# Recognition of a bacterial methyltransferase by a nanobody

The starting design is a 115-residue nanobody (VHH) directed at a bacterial methylated-DNA--protein-cysteine methyltransferase. Nothing here is measured: every structure and every effect on binding is computed. Residues are numbered sequentially along each chain, not by an antibody scheme.

Target sequence: MIETRLFLETLPTPTGLLRIVTDERETIRLLDWGAADDPADLRRRLPLGVGRLRLEARRAPSPARGAVDAYFNGDAAALDALAVETGGSVFQRQVWAALRTIPAGATVSYGEIARRIGAAGAARAVGLANNRNPIVLVIPCHRVIGADGALVGYGGGLERKLWLLRHEGALL

Starting design: QVQLQESGGGLVQPGGSLRLSCAASGSISSFFMMGWYRQPPGKQREWVATIFSSGEINYADSVKGRFAISRDNAKNTVYLQMNDLKPEDTAVYYCNALGLTSDSWGQGTQVTVSS

Predicted complex (target, then binder):
């Protein structure tokens, strides 16, 4: 049986406590707001089909933790080069890849993301995939807004979406 | 527009305590988040603590266990109780409030921790 070793750490931020799960290659497998001490929830959030998981507390801060910390301290580009592995359906992965093309300080509509992935008219499905993003910030689901500029549909809560957009200079 | 005014800064010895206040010109009950930030000499502003409208509270690692944020909606005031102060806590401390239509900052209050 192939065993995947994953490492858990946390980072307190202005938007709440973040959980960060990385693998042996420093690839991010999960980044979300949640309780560090809930292993059943972590297993539900991590990709299915990876075989047996060994989840360990991380002893030293990961490069991902450092980059996220730098982001909250004003380095808007700190997250750009981080490696991610999300799992999910083909459609979900297409949406999440397209989200990574939205720079800090910009926003894009759900419909425009749908168009970019060749699924014009699928804005609602894009919204569902956006809401299920397993790696917040690095996959910038908070940068997707309604066509009229409305802040709708964010899994981390509207106040977190507002904070992140203001932090990036995307709100006037 | 709500305006914020910090007070309570000053000079204190290591190990000492100070209580910062952030008085708002209007109701604070409508803000999603209120918080404290600080700017150490020659460094960028850094986050210290956040209190959400829900009552959830978060602290930076460097101050956890020593600082306590609280708010009093009746007085439209947010507080930062700072205990066991260290020289690295020396900074200008800023209050921030975030609502749907407003992002308000105070002018800052100086805290200096030195022997």
């Amino acid at each position: 049986m192939i065993e995947t070793r994953l490492f858990l750490e946390t980072l307190p931020t202005p938007t709440g406590l973040l959980r960060i799960v990385t693998d042996e290659r420093e690839t991010i497998r999960l980044l979300d707001w949640g309780a560090a001490d809930d292993p059943a929830d972590l297993r539900r959030r991590l990709p299915l089909g990876v075989g047996r998981l060994r989840l360990e507390a991380r002893r030293a801060p990961s490069p991902a933790r450092g980059a996220v910390d730098a982001y909250f301290n004003g380095d808007a580009a700190a997250l750009d080069a981080l490696a991610v592995e999300t799992g999910g359906s083909v459609f979900q992965r297409q949406v999440w890849a397209a989200l990574r093309t939205i720079p800090a300080g910009a926003t894009v509509s759900y419909g425009e993301i749908a168009r970019r992935i060749g699924a014009a008219g699928a804005a609602r499905a894009v919204g569902l995939a956006n809401n299920r993003n397993p790696i917040v910030l690095v996959i910038p689901c908070h940068r997707v807004i309604g066509a009229d500029g409305a802040l709708v549909g964010y899994g981390g809560g509207l106040e977190r979406k507002l904070w992140l957009l203001r932090h990036e200079g995307a709100l006037l | 527009q709500v305006q914020l005014q910090e007070s309570g800064g000053g000079l204190v010895q290591p190990g000492g305590s100070l209580r910062l206040s952030c008085a708002a010109s209007g109701s604070i009950s409508s803000f999603f988040m209120m918080g404290w930030y600080r700017q150490p000499p020659g460094k960028q502003r850094e986050w210290v603590a956040t209190i959400f409208s829900s009552g959830e509270i978060n602290y930076a690692d460097s101050v956890k266990g020593r600082f306590a944020i609280s708010r009093d909606n009746a007085k439209n005031t947010v507080y930062l109780q700072m205990n066991d102060l260290k020289p690295e806590d020396t900074a200008v401390y800023y209050c921030n409030a975030l609502g749907l239509t407003s992002d308000s900052w105070g002018q800052g209050t100086q805290v200096t921790v030195s022997s």

The nanobody spans two patches of the target. On a strand and loop, binder Trp47 lies against target Pro12, Thr13 and Pro14, Thr50 hydrogen-bonds to the target's Pro14 backbone, and Asn58 rests on target Gly16. Binder Asp61 touches target Pro12 and forms a salt bridge with target Arg65.

The second patch is a helix, where binder Phe32, Met33, Leu98 and Asp103 together cover target Glu159, Leu162, Trp163 and Arg166, and binder Glu56 pairs with target Arg160. Binder Phe52 links the patches, touching target Thr15 and Glu159.

## CDR2 and CDR3 across the two patches

With Glu56 changed to Gln and Leu100 to Tyr, the nanobody is predicted to bind more loosely than the starting design, which remains the current lead. Neutral glutamine cannot keep the salt bridge to target Arg160, and tyrosine adds bulk where leucine only grazes target Leu162. The variant has no reliable pose, and neither change can be singled out.

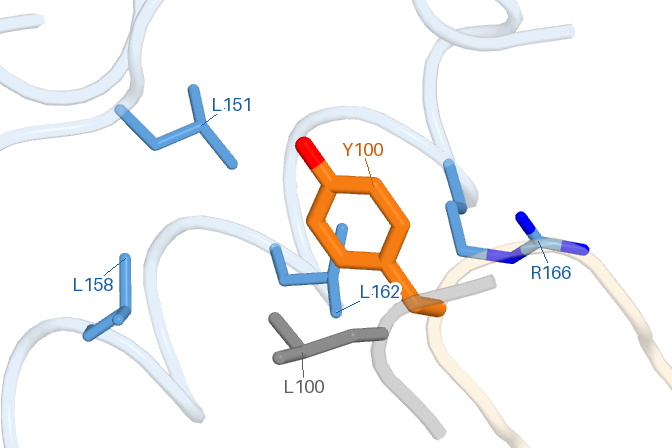
Leu100 to Tyr, with the old side chain gray, the new one orange, and target Leu151, Leu158, Leu162 and Arg166 blue. Only one of the repeated predictions is pictured each time, with dashes for its possible hydrogen bonds; the discussion ignores those that don't recur across predictions.

Given Gly99 to Ser in CDR3, the variant is expected to surpass the current lead by far, and it takes over. Either residue only brushes target Leu162, but neighboring Leu100 now settles on target Leu158 and Glu159, and binder Asn58 hydrogen-bonds to the target's Thr13 backbone. Binder Phe32 leaves target Leu162, and the Glu56 salt bridge opens. Serine, less flexible than glycine, may act by shaping the loop.

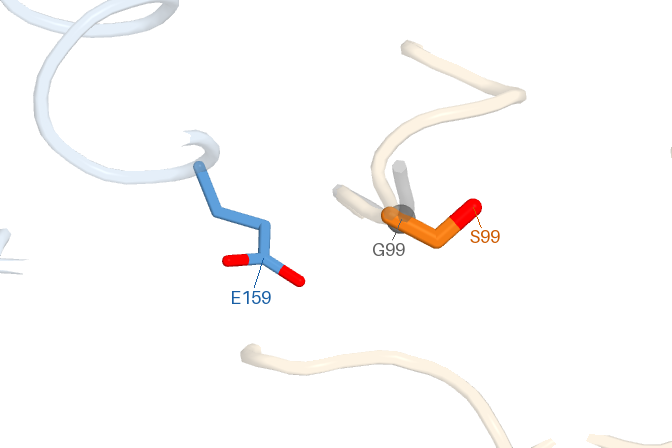
Gly99 to Ser near target Glu159, with the old binder laid onto the new pose.

Phe52 to Tyr in CDR2 is predicted to be strongly unfavorable for binding. Phenylalanine lies against target Thr15 and Gly16, where an added hydroxyl may lack room or a partner. The variant cannot be placed with confidence, so this remains conjecture.

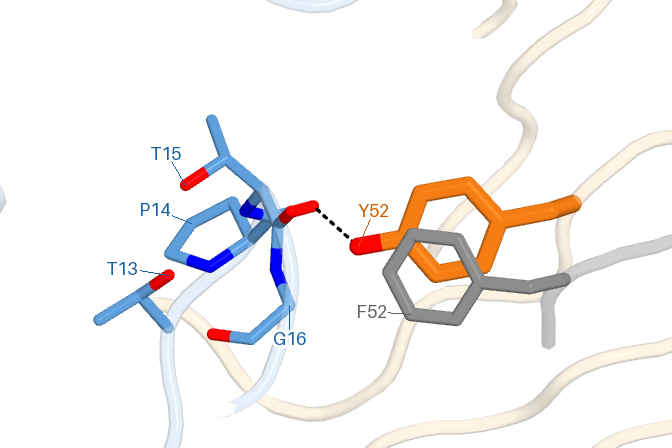
Phe52 to Tyr beside target Thr13, Pro14, Thr15 and Gly16.

For Asp103 to Ser in CDR3, computed affinity declines from the current lead. Aspartate lies against target Arg166 in a salt bridge, whereas serine offers only a hydrogen bond. The missing negative charge is the likely cost.

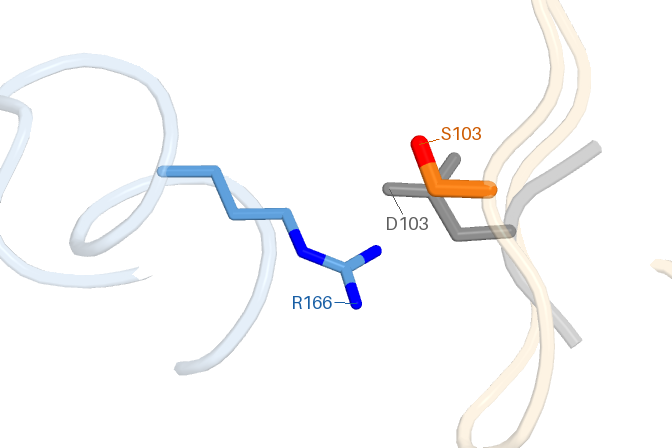
Asp103 to Ser beside target Arg166.

Judged against the current lead, the Leu100 to Val variant has a looser predicted hold. The shorter side chain leaves target Leu158 and Glu159, although its backbone hydrogen-bonds to target Arg166. Binder Phe32, Met33 and Glu56 recover starting contacts, while Asn58 loses its hydrogen bond. The gains apparently do not make up for leucine's reach.

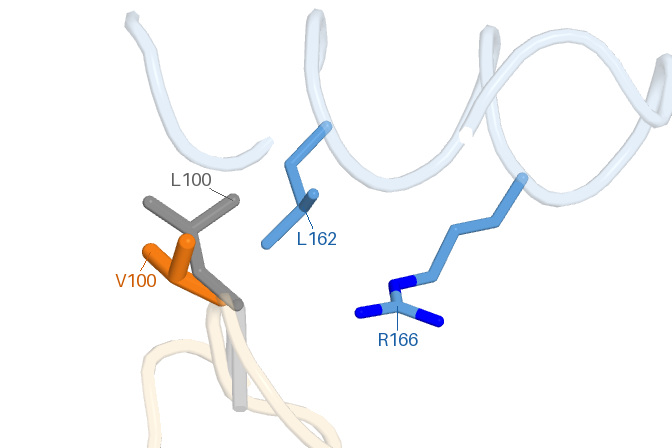
Leu100 to Val near target Leu162 and Arg166, with the old binder laid onto the new pose.

## Polar contacts with the helix and strand

With Phe52 changed to Leu and Ser53 to Arg in CDR2, the nanobody is predicted to bind far more tightly, and both changes are carried forward. Leucine keeps the contact with target Thr15 but draws back from Gly16. Where serine has no steady partner, arginine forms a salt bridge with target Glu159. Binder Thr50 also closes onto target Pro14, while Asn58 loses its bond to target Thr13. The new charge pair is a plausible cause, but the two changes are not tested separately.

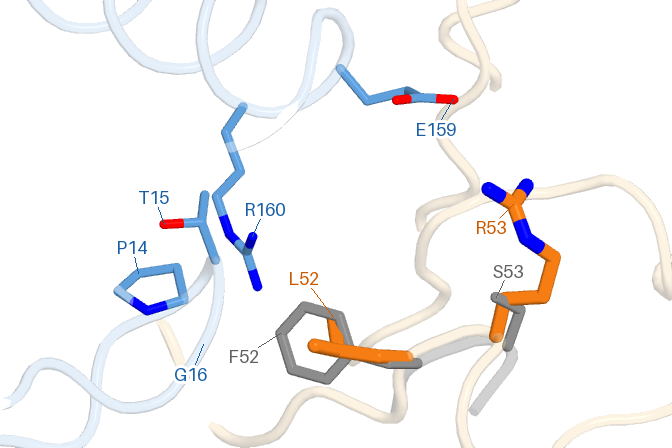
Phe52 to Leu and Ser53 to Arg, with target Pro14, Thr15, Gly16, Glu159 and Arg160.

Given Asp103 to Glu, the variant is expected to fall far short of the current lead. Both acids rest against target Arg166 and form the salt bridge, so the contacts do not explain the loss.

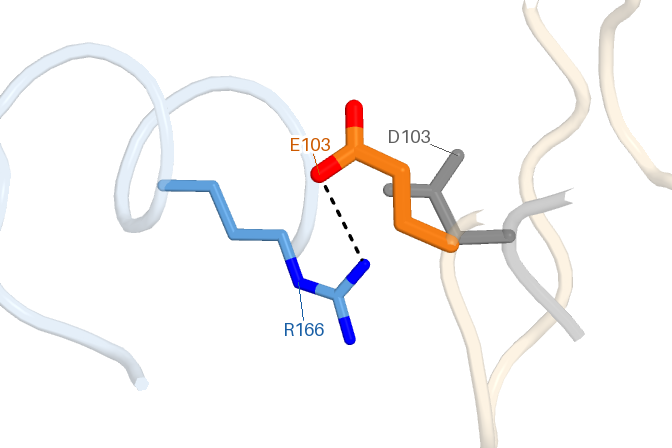
Asp103 to Glu beside target Arg166.

Glu56 to Phe with Asn58 to Thr, both in CDR2, is predicted to be strongly unfavorable. In the current lead, Glu56 hydrogen-bonds to the backbone of target Leu17, whereas phenylalanine can only lean on that residue. Threonine keeps asparagine's contact with target Pro12, reaches Gly16 and bonds to the Thr13 backbone. Losing the Leu17 bond may outweigh these additions, though either change could be responsible.

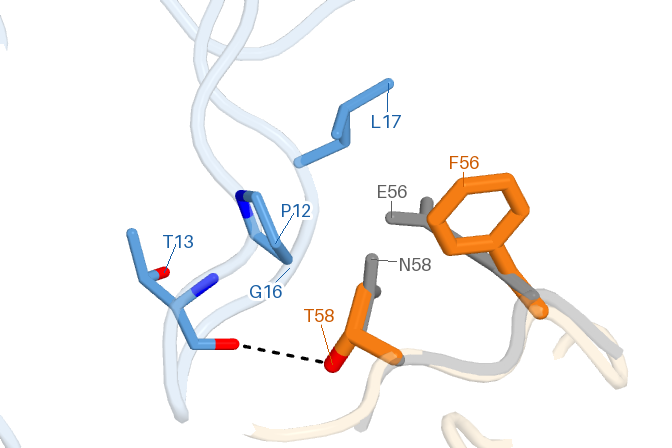
Glu56 to Phe and Asn58 to Thr, with target Pro12, Thr13, Gly16 and Leu17.

For Glu56 to Val alone, computed affinity declines steeply. No dependable pose emerges, but a valine side chain has no way to accept the hydrogen bond from target Leu17.

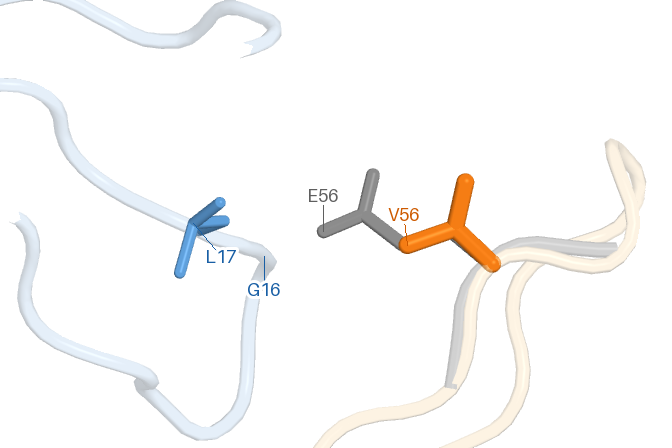
Glu56 to Val near target Gly16 and Leu17, with the variant laid onto the earlier design's pose.

## The helix face and the adjoining loop and strand

Judged against the current lead, the Leu98 to Phe variant has a firmer predicted hold, and the change is kept. Leucine at this CDR3 position rests only on target Trp163, while the broader ring covers Glu159, Leu162 and Trp163. Binder Leu100 also gains target Leu162. Fuller burial of the helix's nonpolar surface probably accounts for the improvement.

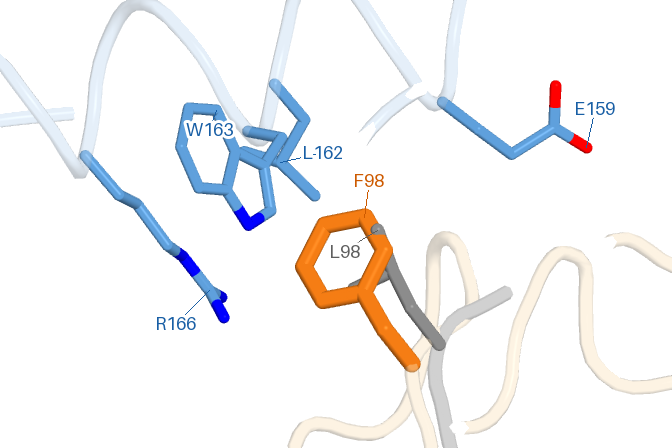
Leu98 to Phe, with target Glu159, Leu162, Trp163 and Arg166.

With Glu56 changed to Ile, the nanobody is predicted to bind far more loosely. The bond to the target's Leu17 backbone disappears, and isoleucine finds no lasting contact. Together with the phenylalanine and valine variants, this suggests that nonpolar bulk cannot stand in for glutamate's polar interaction.

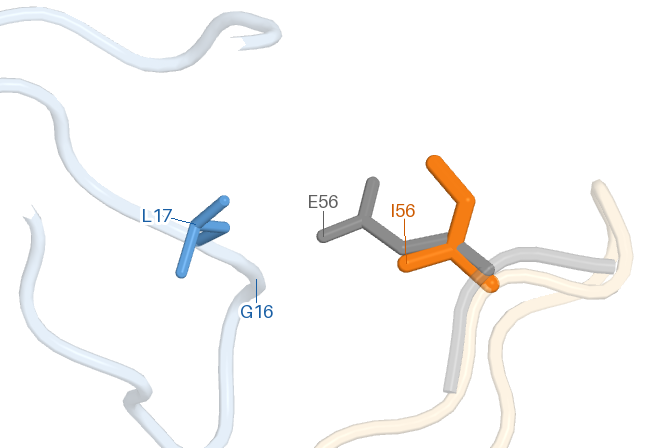
Glu56 to Ile near target Gly16 and Leu17.

Given Thr50 to Met in CDR2 and Leu100 to Asn in CDR3, the variant is expected to fall far below the current lead. Methionine still touches target Pro14 but lacks threonine's hydrogen bond to its backbone. Polar asparagine merely skims target Glu159 and Leu162, where leucine covers both and Leu158. Among other adjustments, binder Asp61 comes near the like charge of target Asp69. Any of these could contribute.

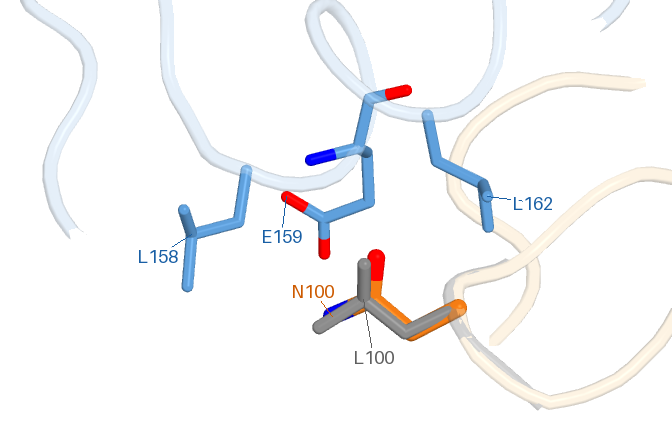
Leu100 to Asn, with target Leu158, Glu159 and Leu162.

## CDR1 and CDR2 around target Thr15 and Glu159

Phe32 to Val in CDR1 is predicted to be highly unfavorable for binding. The ring lies across target Glu159 and Arg160, but valine reaches only Glu159. The pose shifts, separating binder Asn58 from target Pro12 and binder Leu100 from target Leu162. The ring may therefore help seat the whole nanobody.

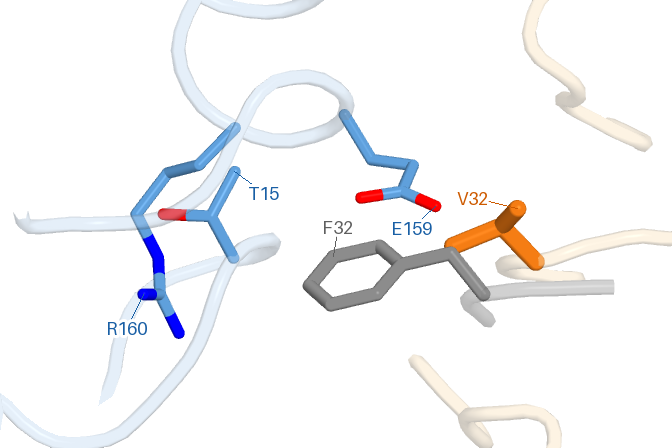
Phe32 to Val, with target Thr15, Glu159 and Arg160.

For Met33 to Phe in CDR1, computed affinity drops sharply. Methionine spans target Thr15 and Trp163, while phenylalanine touches Trp163 and Arg166. In the shifted pose, binder Glu56 trades target Leu17 for Arg160, and binder Asn58 leaves target Pro12. A flexible chain seems to fit between the patches better than a rigid ring.

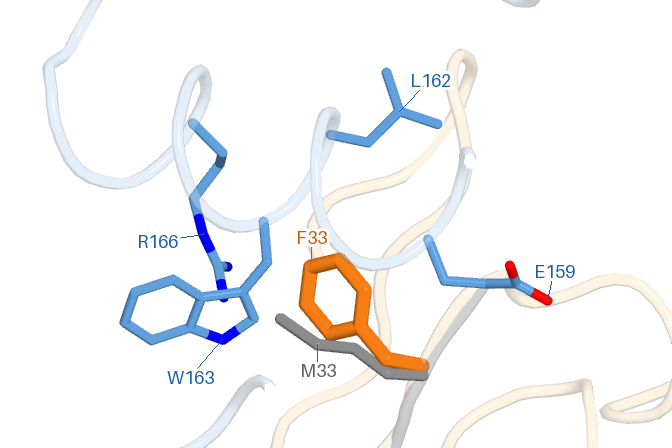
Met33 to Phe near target Glu159, Leu162, Trp163 and Arg166, with the old binder laid onto the new pose.

Judged against the current lead, the Arg53 to Tyr variant has a much looser predicted hold. The salt bridge to target Glu159 is gone and the nanobody sits differently, with tyrosine against target Ala70 and Asn73 and its backbone bonded to target Asp69. The charge pair probably helps fix the binding orientation.

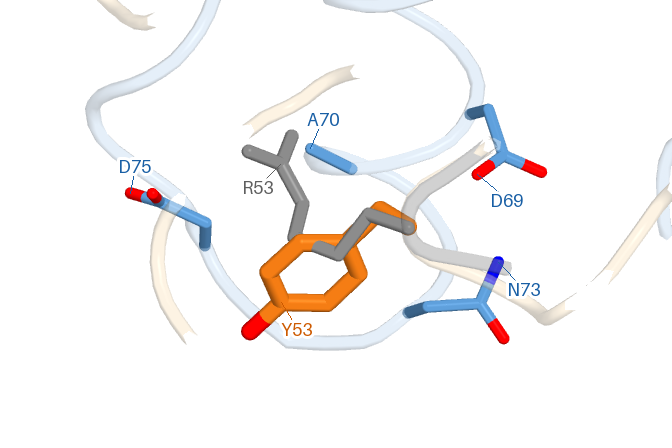
Arg53 to Tyr near target Asp69, Ala70, Asn73 and Asp75, with the old binder laid onto the new pose.

With Phe32 changed to His, the nanobody is predicted to bind much more loosely. Like valine, histidine keeps target Glu159 but loses Arg160. Binder Phe98 also exchanges target Glu159 for Arg166. A smaller, more polar ring seems less able to cover the aliphatic stems of these charged residues.

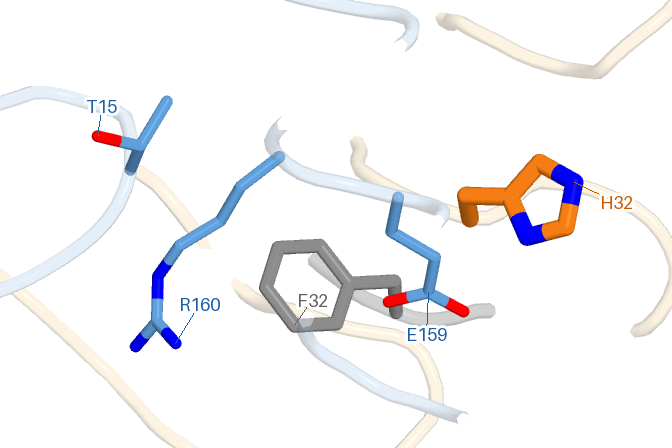
Phe32 to His, with target Thr15, Glu159 and Arg160.

Given Leu52 to Asn, the variant is expected to fall short of the current lead. Leucine now only grazes target Thr15, Gly16 and Arg160, and asparagine makes no steady contact, although binder Asn58 gains target Gly16. Even light nonpolar cover appears useful here.

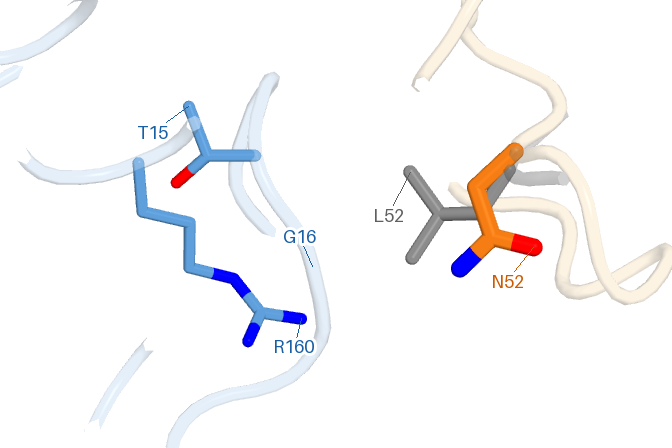
Leu52 to Asn, with target Thr15, Gly16 and Arg160.

## The whole interface

The best design carries Phe52 to Leu, Ser53 to Arg, Leu98 to Phe and Gly99 to Ser. It is predicted to bind far better than the starting design, and its interface is modelled with confidence.

Final design: QVQLQESGGGLVQPGGSLRLSCAASGSISSFFMMGWYRQPPGKQREWVATILRSGEINYADSVKGRFAISRDNAKNTVYLQMNDLKPEDTAVYYCNAFSLTSDSWGQGTQVTVSS

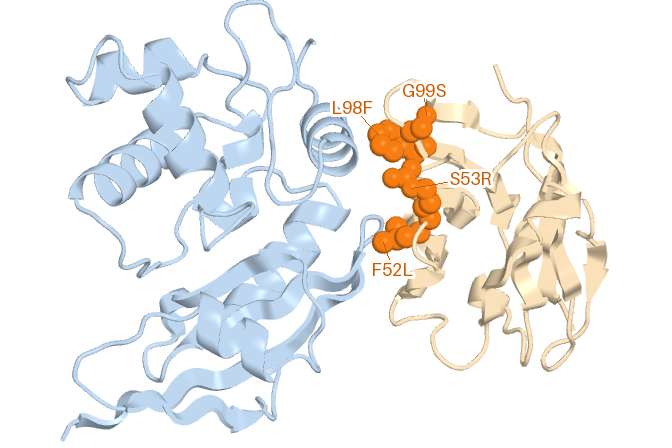
The final complex, with the target pale blue, the binder pale orange, and side chains that differ from the start as orange spheres.

On the target helix, the predictions favor large nonpolar side chains: binder Phe98 over target Glu159, Leu162 and Trp163, Leu100 over target Leu158, Glu159 and Leu162, and Phe32 across target Glu159 and Arg160. They also favor complementary charges, with binder Arg53 facing target Glu159 and binder Asp103 facing target Arg166. Serine is preferred to glycine at binder position 99, despite its slight contact.

Toward the target's strand and loop, they favor hydrogen bonds from binder Glu56 to the backbone of target Leu17 and, less certainly, from binder Thr50 to that of target Pro14. The binder's flexible Met33 and nonpolar Leu52 sit between the patches. Its Trp47 and Asn58 lie against target Pro12, though neither is tested on its own.

The predictions disfavor nonpolar replacements at binder position 56, smaller side chains at 32 and 100, phenylalanine at 33, polar groups at 52, and loss of charge at 53 or 103. Even changes that look conservative, such as Phe52 to Tyr and Asp103 to Glu, carry large predicted costs.